The target is a bacterial FeS cluster biogenesis domain-containing protein.

Target sequence: MSIEEVEKQIQVINTYLSKCLWMDFEFIRMDGGDIVIAGRIDTSYDEFAINIEFGTPFYISSLLSWHLDDSKLFIKLIVGEEKQKIDDEYQIEKGNYIFTINAEGFGTAPIVIASKNIKVEIVNQNPF

Starting nanobody, numbered sequentially along its chain: EVQLVESGGGVVQPGRSLRLSCAASGFTFTDHYMHWVRQAPGKGLEWIGNIYYSGYTNYNPSLKSLVTISRDDSTNTLYLQMNSLRAEDTAIYYCAREDSSLLFLDYLEPLASWGKGTLVTVSS

Predicted structure:
């Protein structure tokens, strides 16, 4: 997956979530080769509003569930010299992108995912 | 030496538009994500947004309808277009280079190299 395609997915995710007053996120699965993170408007909803799939994942460090922090962007891509330092320190295989995810009240132990692909599916286009 | 020089500030009337520029030198511009930040008188720093390698942008949700960030990699220049300016947009505007961090801090903390800023005053 090209860096341009990744940057586009991140922009779509952040733009969508910037419109949300709240969202409850959770991991859906870790088996079958992909990691899926999904957001639900709140626990009264049966269906997810947004699904984020990390394809061919290599590394994950995360909470199992968390709340959207509406004071910050939801997801960042780590690039440049910091990317290279993390690749070396964590022994991340070539071809992986490194994502950080912002969780409310969780400032010192970020959610980190390394994967070769990222894909967003917006299920509810108008969550608020 | 990393140098970031903002220009295009000045006094403008409310409702007008303004384009700020940031000339970058001393590093490979195309290898870095770039940011705009502002500081109103007596206030803290406020992150405006960033721009990726491919021109995709992320904006502070409170400002997203007012601003557009662009970059010209051929001239090593970062731009901030501001529309429908209001008195509350009076601030010093800084460009900054990102040194990415795994710690999920606010967008300001990974910004290690900053310009000296350009003052925008919105006054009737």
């Amino acid at each position: 997956m090209s860096i341009e395609e990744v940057e586009k997915q991140i922009q779509v995710i952040n733009t969508y979530l910037s419109k949300c007053l709240w969202m409850d996120f959770e991991f859906i699965r870790m088996d079958g080769g992909d990691i899926v993170i999904a957001g639900r408007i709140d626990t009264s909803y049966d269906e997810f509003a947004i699904n984020i799939e990390f394809g061919t994942p290599f590394y994950i460090s995360s909470l199992l569930s968390w709340h959207l922090d509406d004071s910050k962007l939801f997801i960042k891509l780590i690039v440049g010299e910091e990317k290279q330092k993390i690749d070396d320190e964590y022994q991340i295989e070539k071809g992986n992108y490194i994502f950080t995810i912002n969780a409310e009240g969780f400032g010192t132990a970020p959610i980190v995912i390394a994967s070769k692909n990222i894909k967003v599916e917006i299920v509810n286009q108008n969550p608020f | 030496e990393v140098q970031l020089v903002e220009s295009g500030g000045g006094v403008v009337q409310p409702g007008r538009s303004l384009r700020l520029s940031c000339a970058a030198s001393g590093f490979t511009f195309t290898d870095h994500y770039m940011h705009w930040v502002r500081q109103a008188p007596g206030k803290g720093l406020e992150w405006i947004g960033n721009i990726y390698y491919s021109g995709y942008t992320n904006y502070n949700p409170s400002l997203k309808s007012l601003v557009t960030i662009s970059r010209d990699d051929s001239t090593n220049t970062l731009y901030l277009q501001m529309n429908s300016l209001r008195a509350e947009d009076t601030a010093i505007y800084y460009c900054a280079r990102e040194d990415s961090s795994l710690l999920f801090l606010d967008y300001l903390e990974p910004l290690a190299s900053w310009g000296k800023g350009t003052l925008v005053t919105v006054s009737s």

All structures and outcomes here are computed by a structural model, so they are plausible but untested by experiment.

## Candidate 1: F104→G

The starting nanobody is the first parent, the best design so far against which an edit is judged. Its F104, in the CDR3 loop, only grazes target K76. The model predicts that F104→G probably impairs binding. The candidate cannot be placed reliably on the target, so contacts offer no explanation, though glycine may make the loop too flexible. The parent stays.

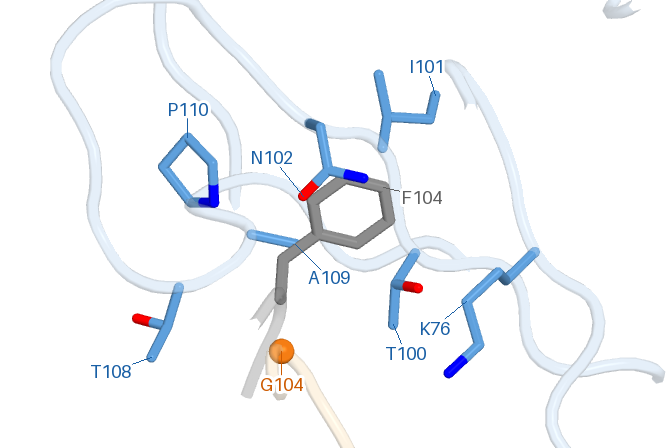
F104→G, with the old side chain in gray, the new residue in orange and target residues including K76, T100 and N102 in blue. In every panel, a dashed line is a polar contact in that particular model; the description keeps to bonds found in a majority of the models.

## Candidate 2: S54→Y

S54, in CDR2, rests against target E4 and hydrogen-bonds to target E7 through both backbone and side chain. Think of S54→Y as a predicted downgrade to binding. No dependable complex emerges. Tyrosine holds its hydroxyl much farther from the backbone and presumably cannot reproduce serine's short bond. S54 is kept.

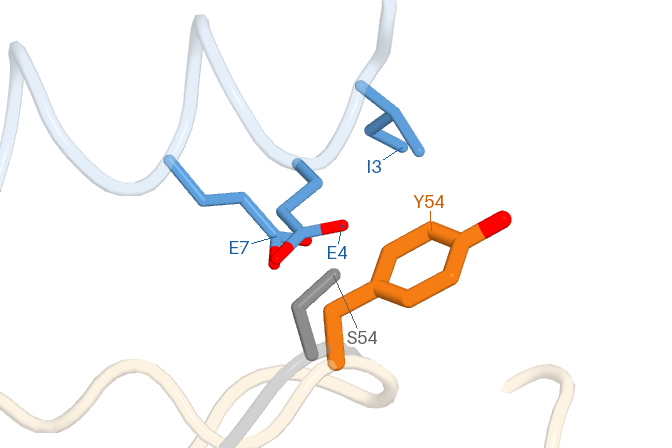
S54→Y laid onto the parent's pose, beside target I3, E4 and E7.

## Candidate 3: Y107→L

Y107, in CDR3, lies against target L73. When Y107→L is evaluated for its effect on binding, the computed call is unfavorable. The candidate's position on the target is uncertain. Leucine is hydrophobic, but it may cover the target's leucine less well than a broad ring does. The edit is dropped.

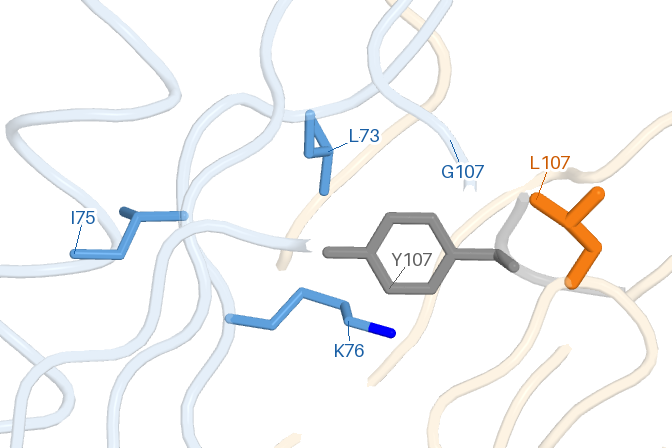
Y107→L laid onto the parent's pose, near target L73, I75 and K76.

## Candidate 4: Y56→W

Y56, in CDR2, lies along a target helix, touching E7, K8 and Q11. As far as predicted binding goes, Y56→W is detrimental. The model settles on no clear arrangement. Tyrosine's size and hydroxyl may suit this polar surface better than the bulkier indole, and Y56 remains.

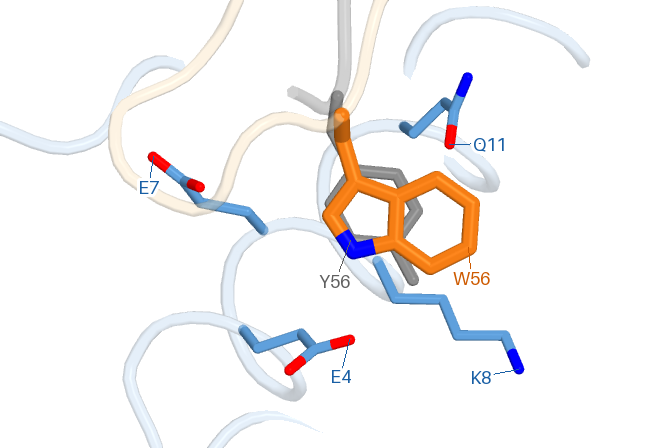
Y56→W beside target E4, E7, K8 and Q11.

## Candidate 5: Y33→W

Y33, in CDR1, touches target E7 and V79 and hydrogen-bonds to that glutamate. Y33→W is expected to impair binding. There is no trustworthy structure to inspect, but tryptophan lacks the hydroxyl, and its ring NH may be poorly placed to substitute. The parent is unchanged.

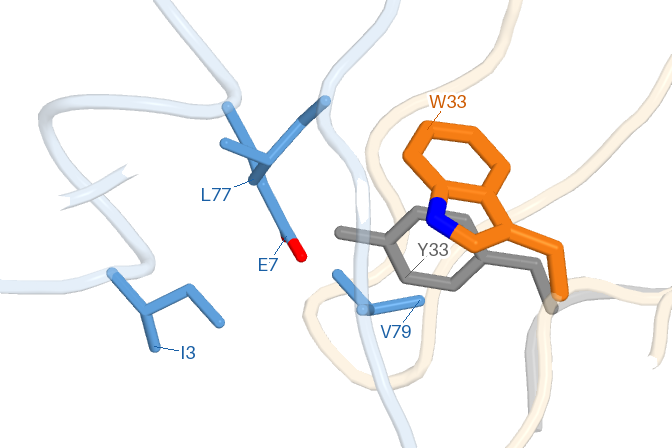
Y33→W laid onto the parent's pose, near target I3, E7, L77 and V79.

## Candidate 6: S101→Q

S101, in CDR3, makes only glancing contact with target K76, I78 and E82. Think of S101→Q as a downgrade to modelled binding. Its new contacts cannot be assigned with confidence. One possibility is that the loop has little room here for a longer side chain. Serine stays.

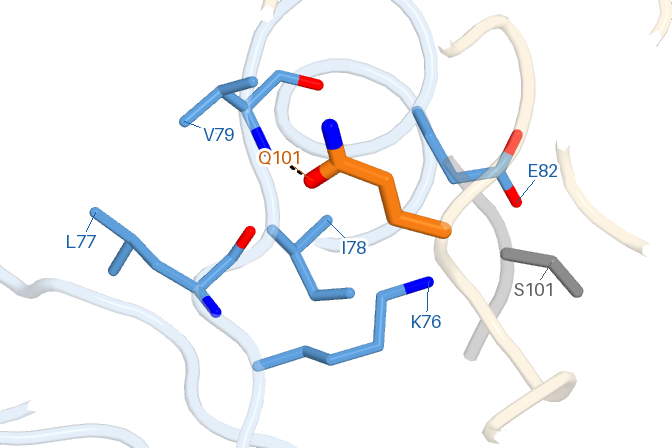
S101→Q with target residues including K76, I78 and E82.

## Candidate 7: T57→Q

T57, in CDR2, hydrogen-bonds through its backbone to target Q11. Evaluated for its effect on binding, T57→Q receives an unfavorable prediction. The binding geometry is unresolved. Glutamine has the same backbone groups, so the cost may be indirect: β-branched threonine could help hold the chain in the shape the bond needs. T57 is retained.

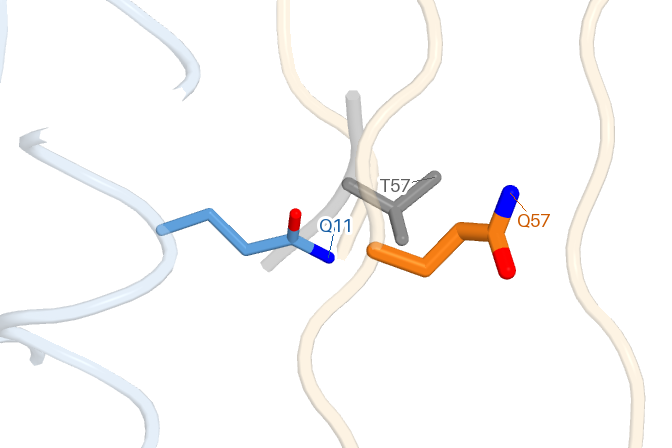
T57→Q beside target Q11.

## Candidate 8: Y107→I

This edit puts isoleucine in place of the CDR3 tyrosine that meets target L73. As far as binding the target goes, Y107→I is predicted to be detrimental. No reliable placement is found, and Y107 stays. Since leucine also fares worse, hydrophobicity alone seems insufficient, and the ring or its hydroxyl may matter.

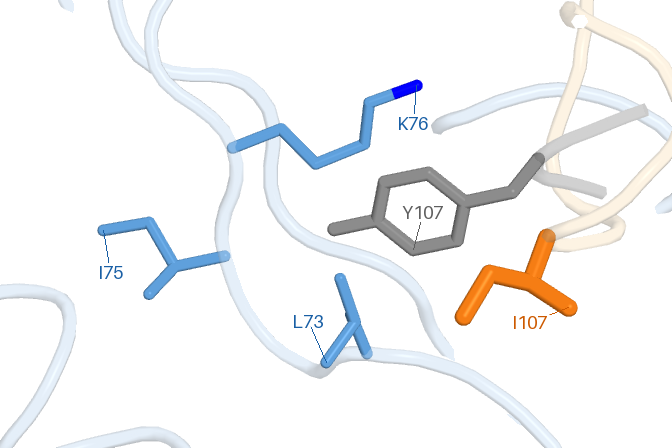
Y107→I near target L73, I75 and K76.

## Candidate 9: S100→F

S100, in CDR3, sits against target I78. In the model, S100→F probably weakens binding. The complex is too uncertain to read. A phenyl ring is chemically a good partner for isoleucine, but there may be no space for one where serine already makes contact. The edit is set aside.

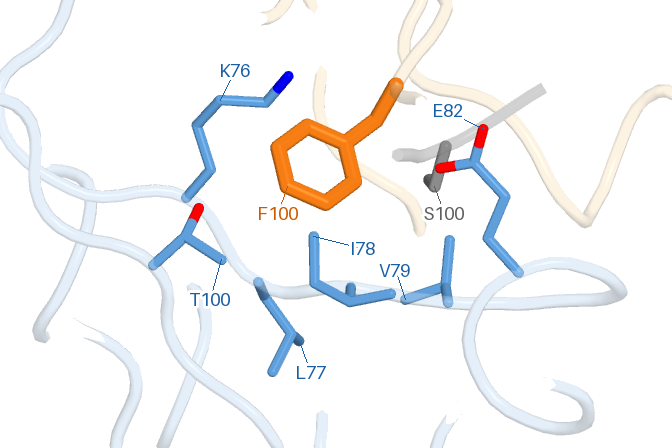
S100→F among target residues including I78, V79 and E82.

## Candidate 10: Y52→V

Y52, in CDR2, leans on E7 and I10 of the target's first helix. Think of Y52→V as an expected downgrade to binding. The candidate has no well-defined position on the target. Valine is plausibly too short to span the surface that the ring covers, and the parent keeps Y52.

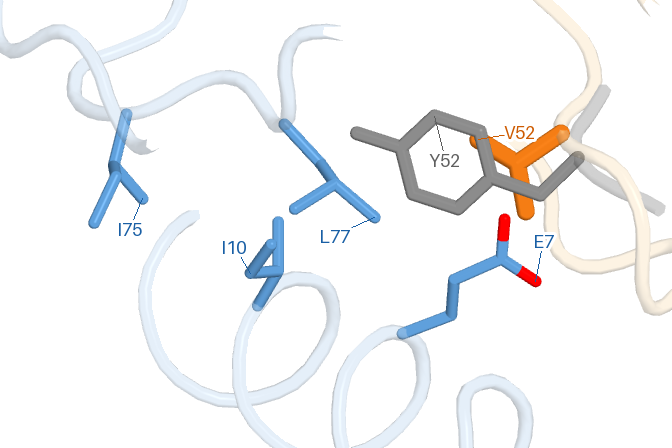
Y52→V near target E7, I10, I75 and L77.

## Candidate 11: S101→N

Asparagine now replaces the CDR3 serine that brushes target K76, I78 and E82. S101→N is evaluated for binding, and the predicted call is unfavorable. The model gives no firm structure, and serine remains. Both amides fare worse despite their different lengths, which suggests that this position prefers a small residue.

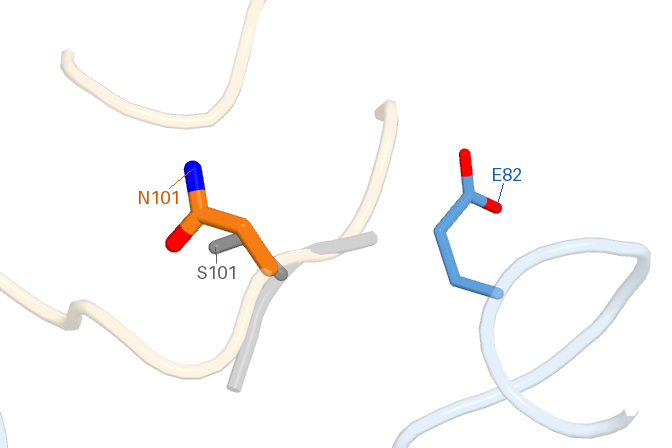
S101→N beside target E82.

## Candidate 12: F104→S

Here the CDR3 phenylalanine that skims target K76 becomes serine. As far as computed binding goes, F104→S is beneficial. The backbone of S104 hydrogen-bonds to target K72, and binder Y52 gains contact with target Q11.

Glycine also removes the ring yet fares worse, so shedding bulk cannot be the whole explanation. Serine may let the loop settle against the target without making it as floppy as glycine does. This candidate becomes the parent.

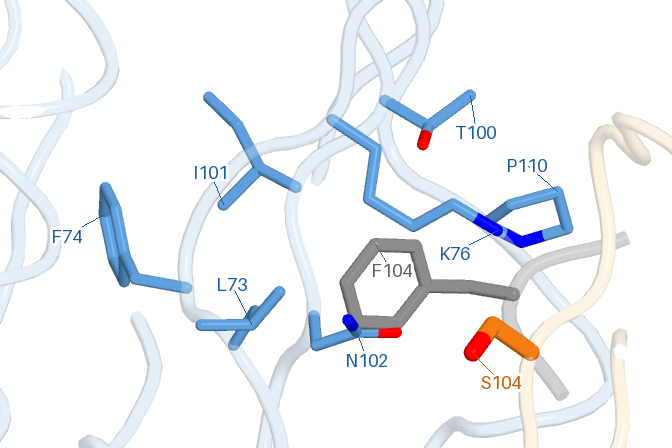
F104→S with target residues including L73, F74, K76 and N102.

## Candidate 13: Y56→E

In the parent carrying S104, glutamate replaces the CDR2 tyrosine that covers target E7, K8 and Q11. Y56→E is predicted to impair binding severely. No credible complex is obtained. Although glutamate could pair with target K8, it gives up the ring and brings negative charge toward target E4 and E7, which likely repel it. Together with the tryptophan result, this points to a preference for tyrosine, which is kept.

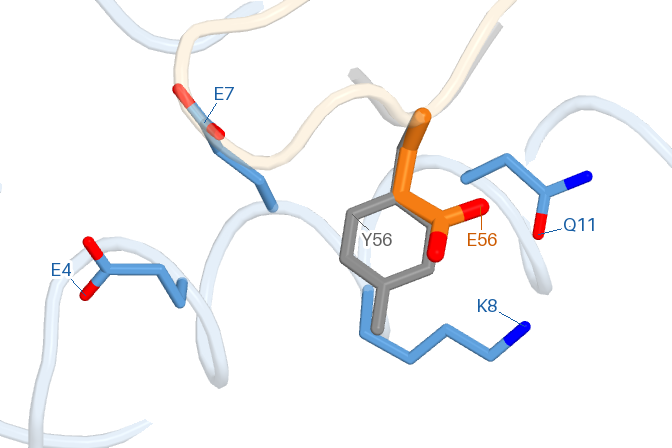
Y56→E beside target E4, E7, K8 and Q11.

## Candidate 14: Y53→L

Y53, in CDR2, touches target I3, E7 and V79, and its backbone hydrogen-bonds to that same E7. Think of Y53→L as a predicted upgrade to binding. L53 keeps the backbone bond and the contacts with target E7 and V79, though not with I3. Over in CDR3, binder L102 gains contact with target I78.

The local contacts do not clearly explain the gain. The smaller, nonpolar leucine may fit more easily beside target V79 and let the nanobody seat better. L53 joins S104 in the parent.

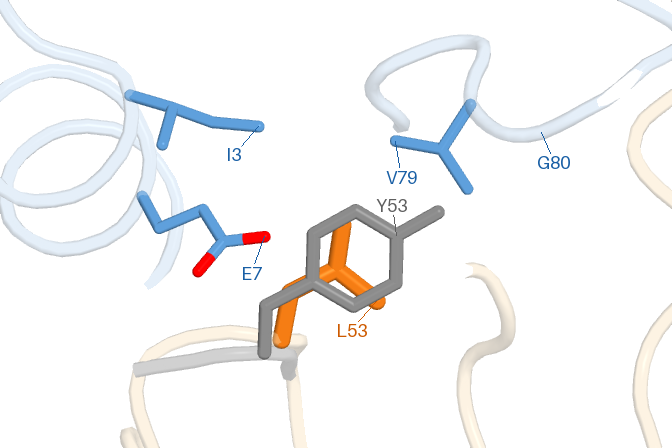
Y53→L near target I3, E7, V79 and G80.

## Candidate 15: D99→Y

D99, in CDR3, has no consistent contact with the target in the parent. When D99→Y is evaluated for its effect on binding, the computed call is neutral. Y99 reaches target E82, but the candidate ranks about level with the parent, so the added contact appears to be worth little. D99 stays.

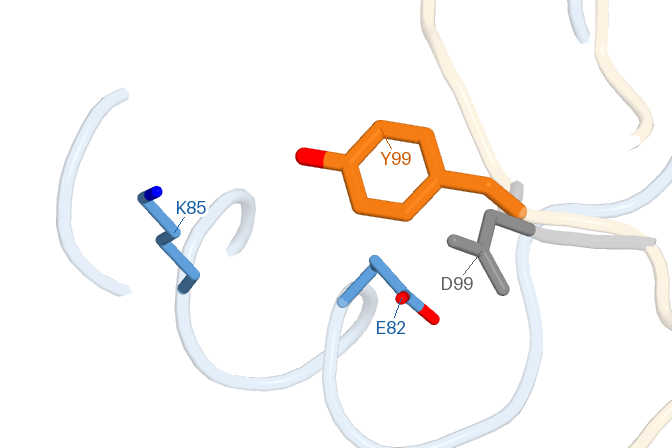
D99→Y near target E82 and K85.

## Candidate 16: S54→Y

This CDR2 edit returns in a parent carrying L53 and S104. As before, S54 touches target E4 and bonds to target E7 through backbone and hydroxyl. As far as modelled binding goes, S54→Y is detrimental.

This time the contacts can be read. Y54 lies against target I3, E4 and E7 and keeps the backbone bond, but the side-chain hydrogen bond is gone. Binder Y33 also loses its packing against target E7. The ring's extra surface apparently does not repay the disturbance around this glutamate, and S54 is retained.

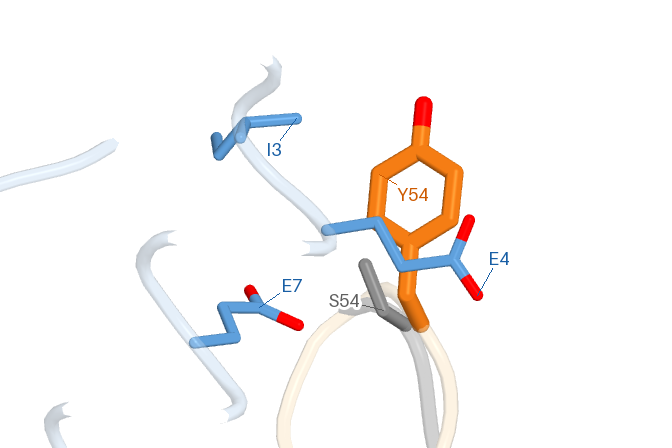
S54→Y beside target I3, E4 and E7.

## Candidate 17: L105→F

L105, in CDR3, only lightly touches target K72 and N102. The model predicts that L105→F probably improves binding. F105 nestles among target K72, L73, F74, K76, T100, I101 and N102, and forms a backbone-to-backbone hydrogen bond with target L73.

Contacts shift elsewhere too. Binder H32 meets target G80, binder L53 reaches target I3, and binder S54 hydrogen-bonds to the backbone of target E4. In exchange, binder Y52 loses its contact with target Q11 and a hydrogen bond to target N14, while binder N58 leaves target L73. The likely reason for the net gain is that the larger, flat ring fills a recess that leucine hardly enters, anchoring CDR3. The edit is kept.

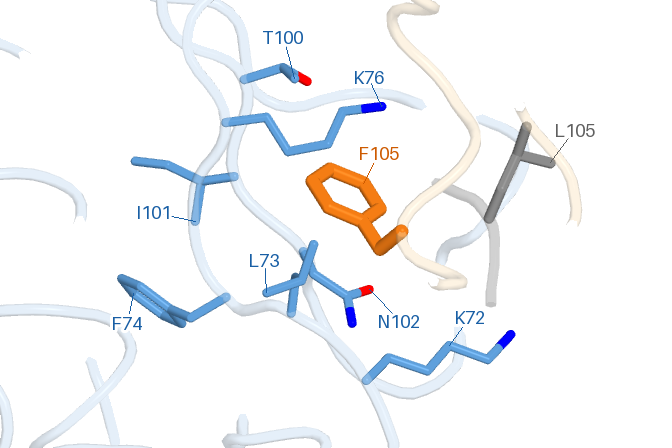
L105→F among target K72, L73, F74, K76, T100, I101 and N102.

## The final design and the target's preferences

The best design combines Y53→L/F104→S/L105→F. Its predicted binding ranks far above that of the starting nanobody, and its interface is modelled with confidence.

Final sequence: EVQLVESGGGVVQPGRSLRLSCAASGFTFTDHYMHWVRQAPGKGLEWIGNIYLSGYTNYNPSLKSLVTISRDDSTNTLYLQMNSLRAEDTAIYYCAREDSSLLSFDYLEPLASWGKGTLVTVSS

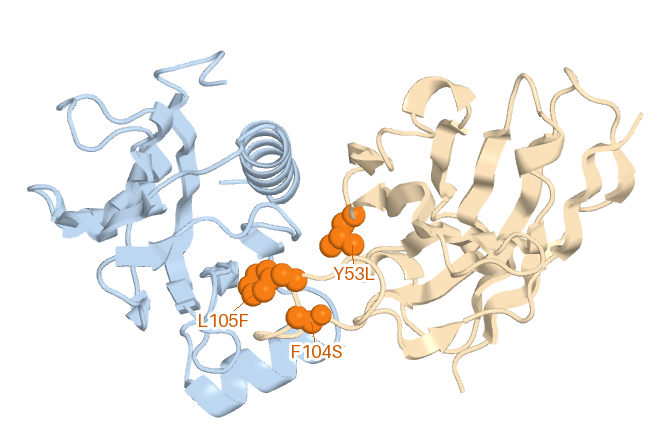
The whole final complex, with the target in pale blue, the binder in pale orange and the side chains of Y53→L/F104→S/L105→F as orange spheres.

The predictions favor a binder that grips two areas. The first centers on target E7, which binder Y33, Y52, L53, S54 and Y56 surround, while the backbone of binder T57 bonds to target Q11. Among the residues compared, the preferred ones are tyrosine at binder positions 33, 52 and 56, leucine at 53, threonine at 57 and, at 54, a serine whose short hydroxyl reaches the glutamate.

The second area is held by CDR3. Binder F105 supplies an aromatic ring between the target segments around F74 and I101, and binder Y107 covers target L73. Binder L102 meets a hydrophobic patch of target I78, I86, Y90, P110 and V112, and binder D106 forms a salt bridge with target K72, although no edit tests either residue. Serine is favored at binder positions 100, 101 and 104. In the final model, the first bonds to the backbone of target V79, and the other two bond through their own backbones to target K76.

The predictions argue against enlarging these serines or binder S54, placing glycine at 104, exchanging the tyrosines at 33 and 56 for tryptophan, and making positions 52 and 107 aliphatic. They weigh most heavily against glutamate at binder position 56, next to the target's acidic helix face.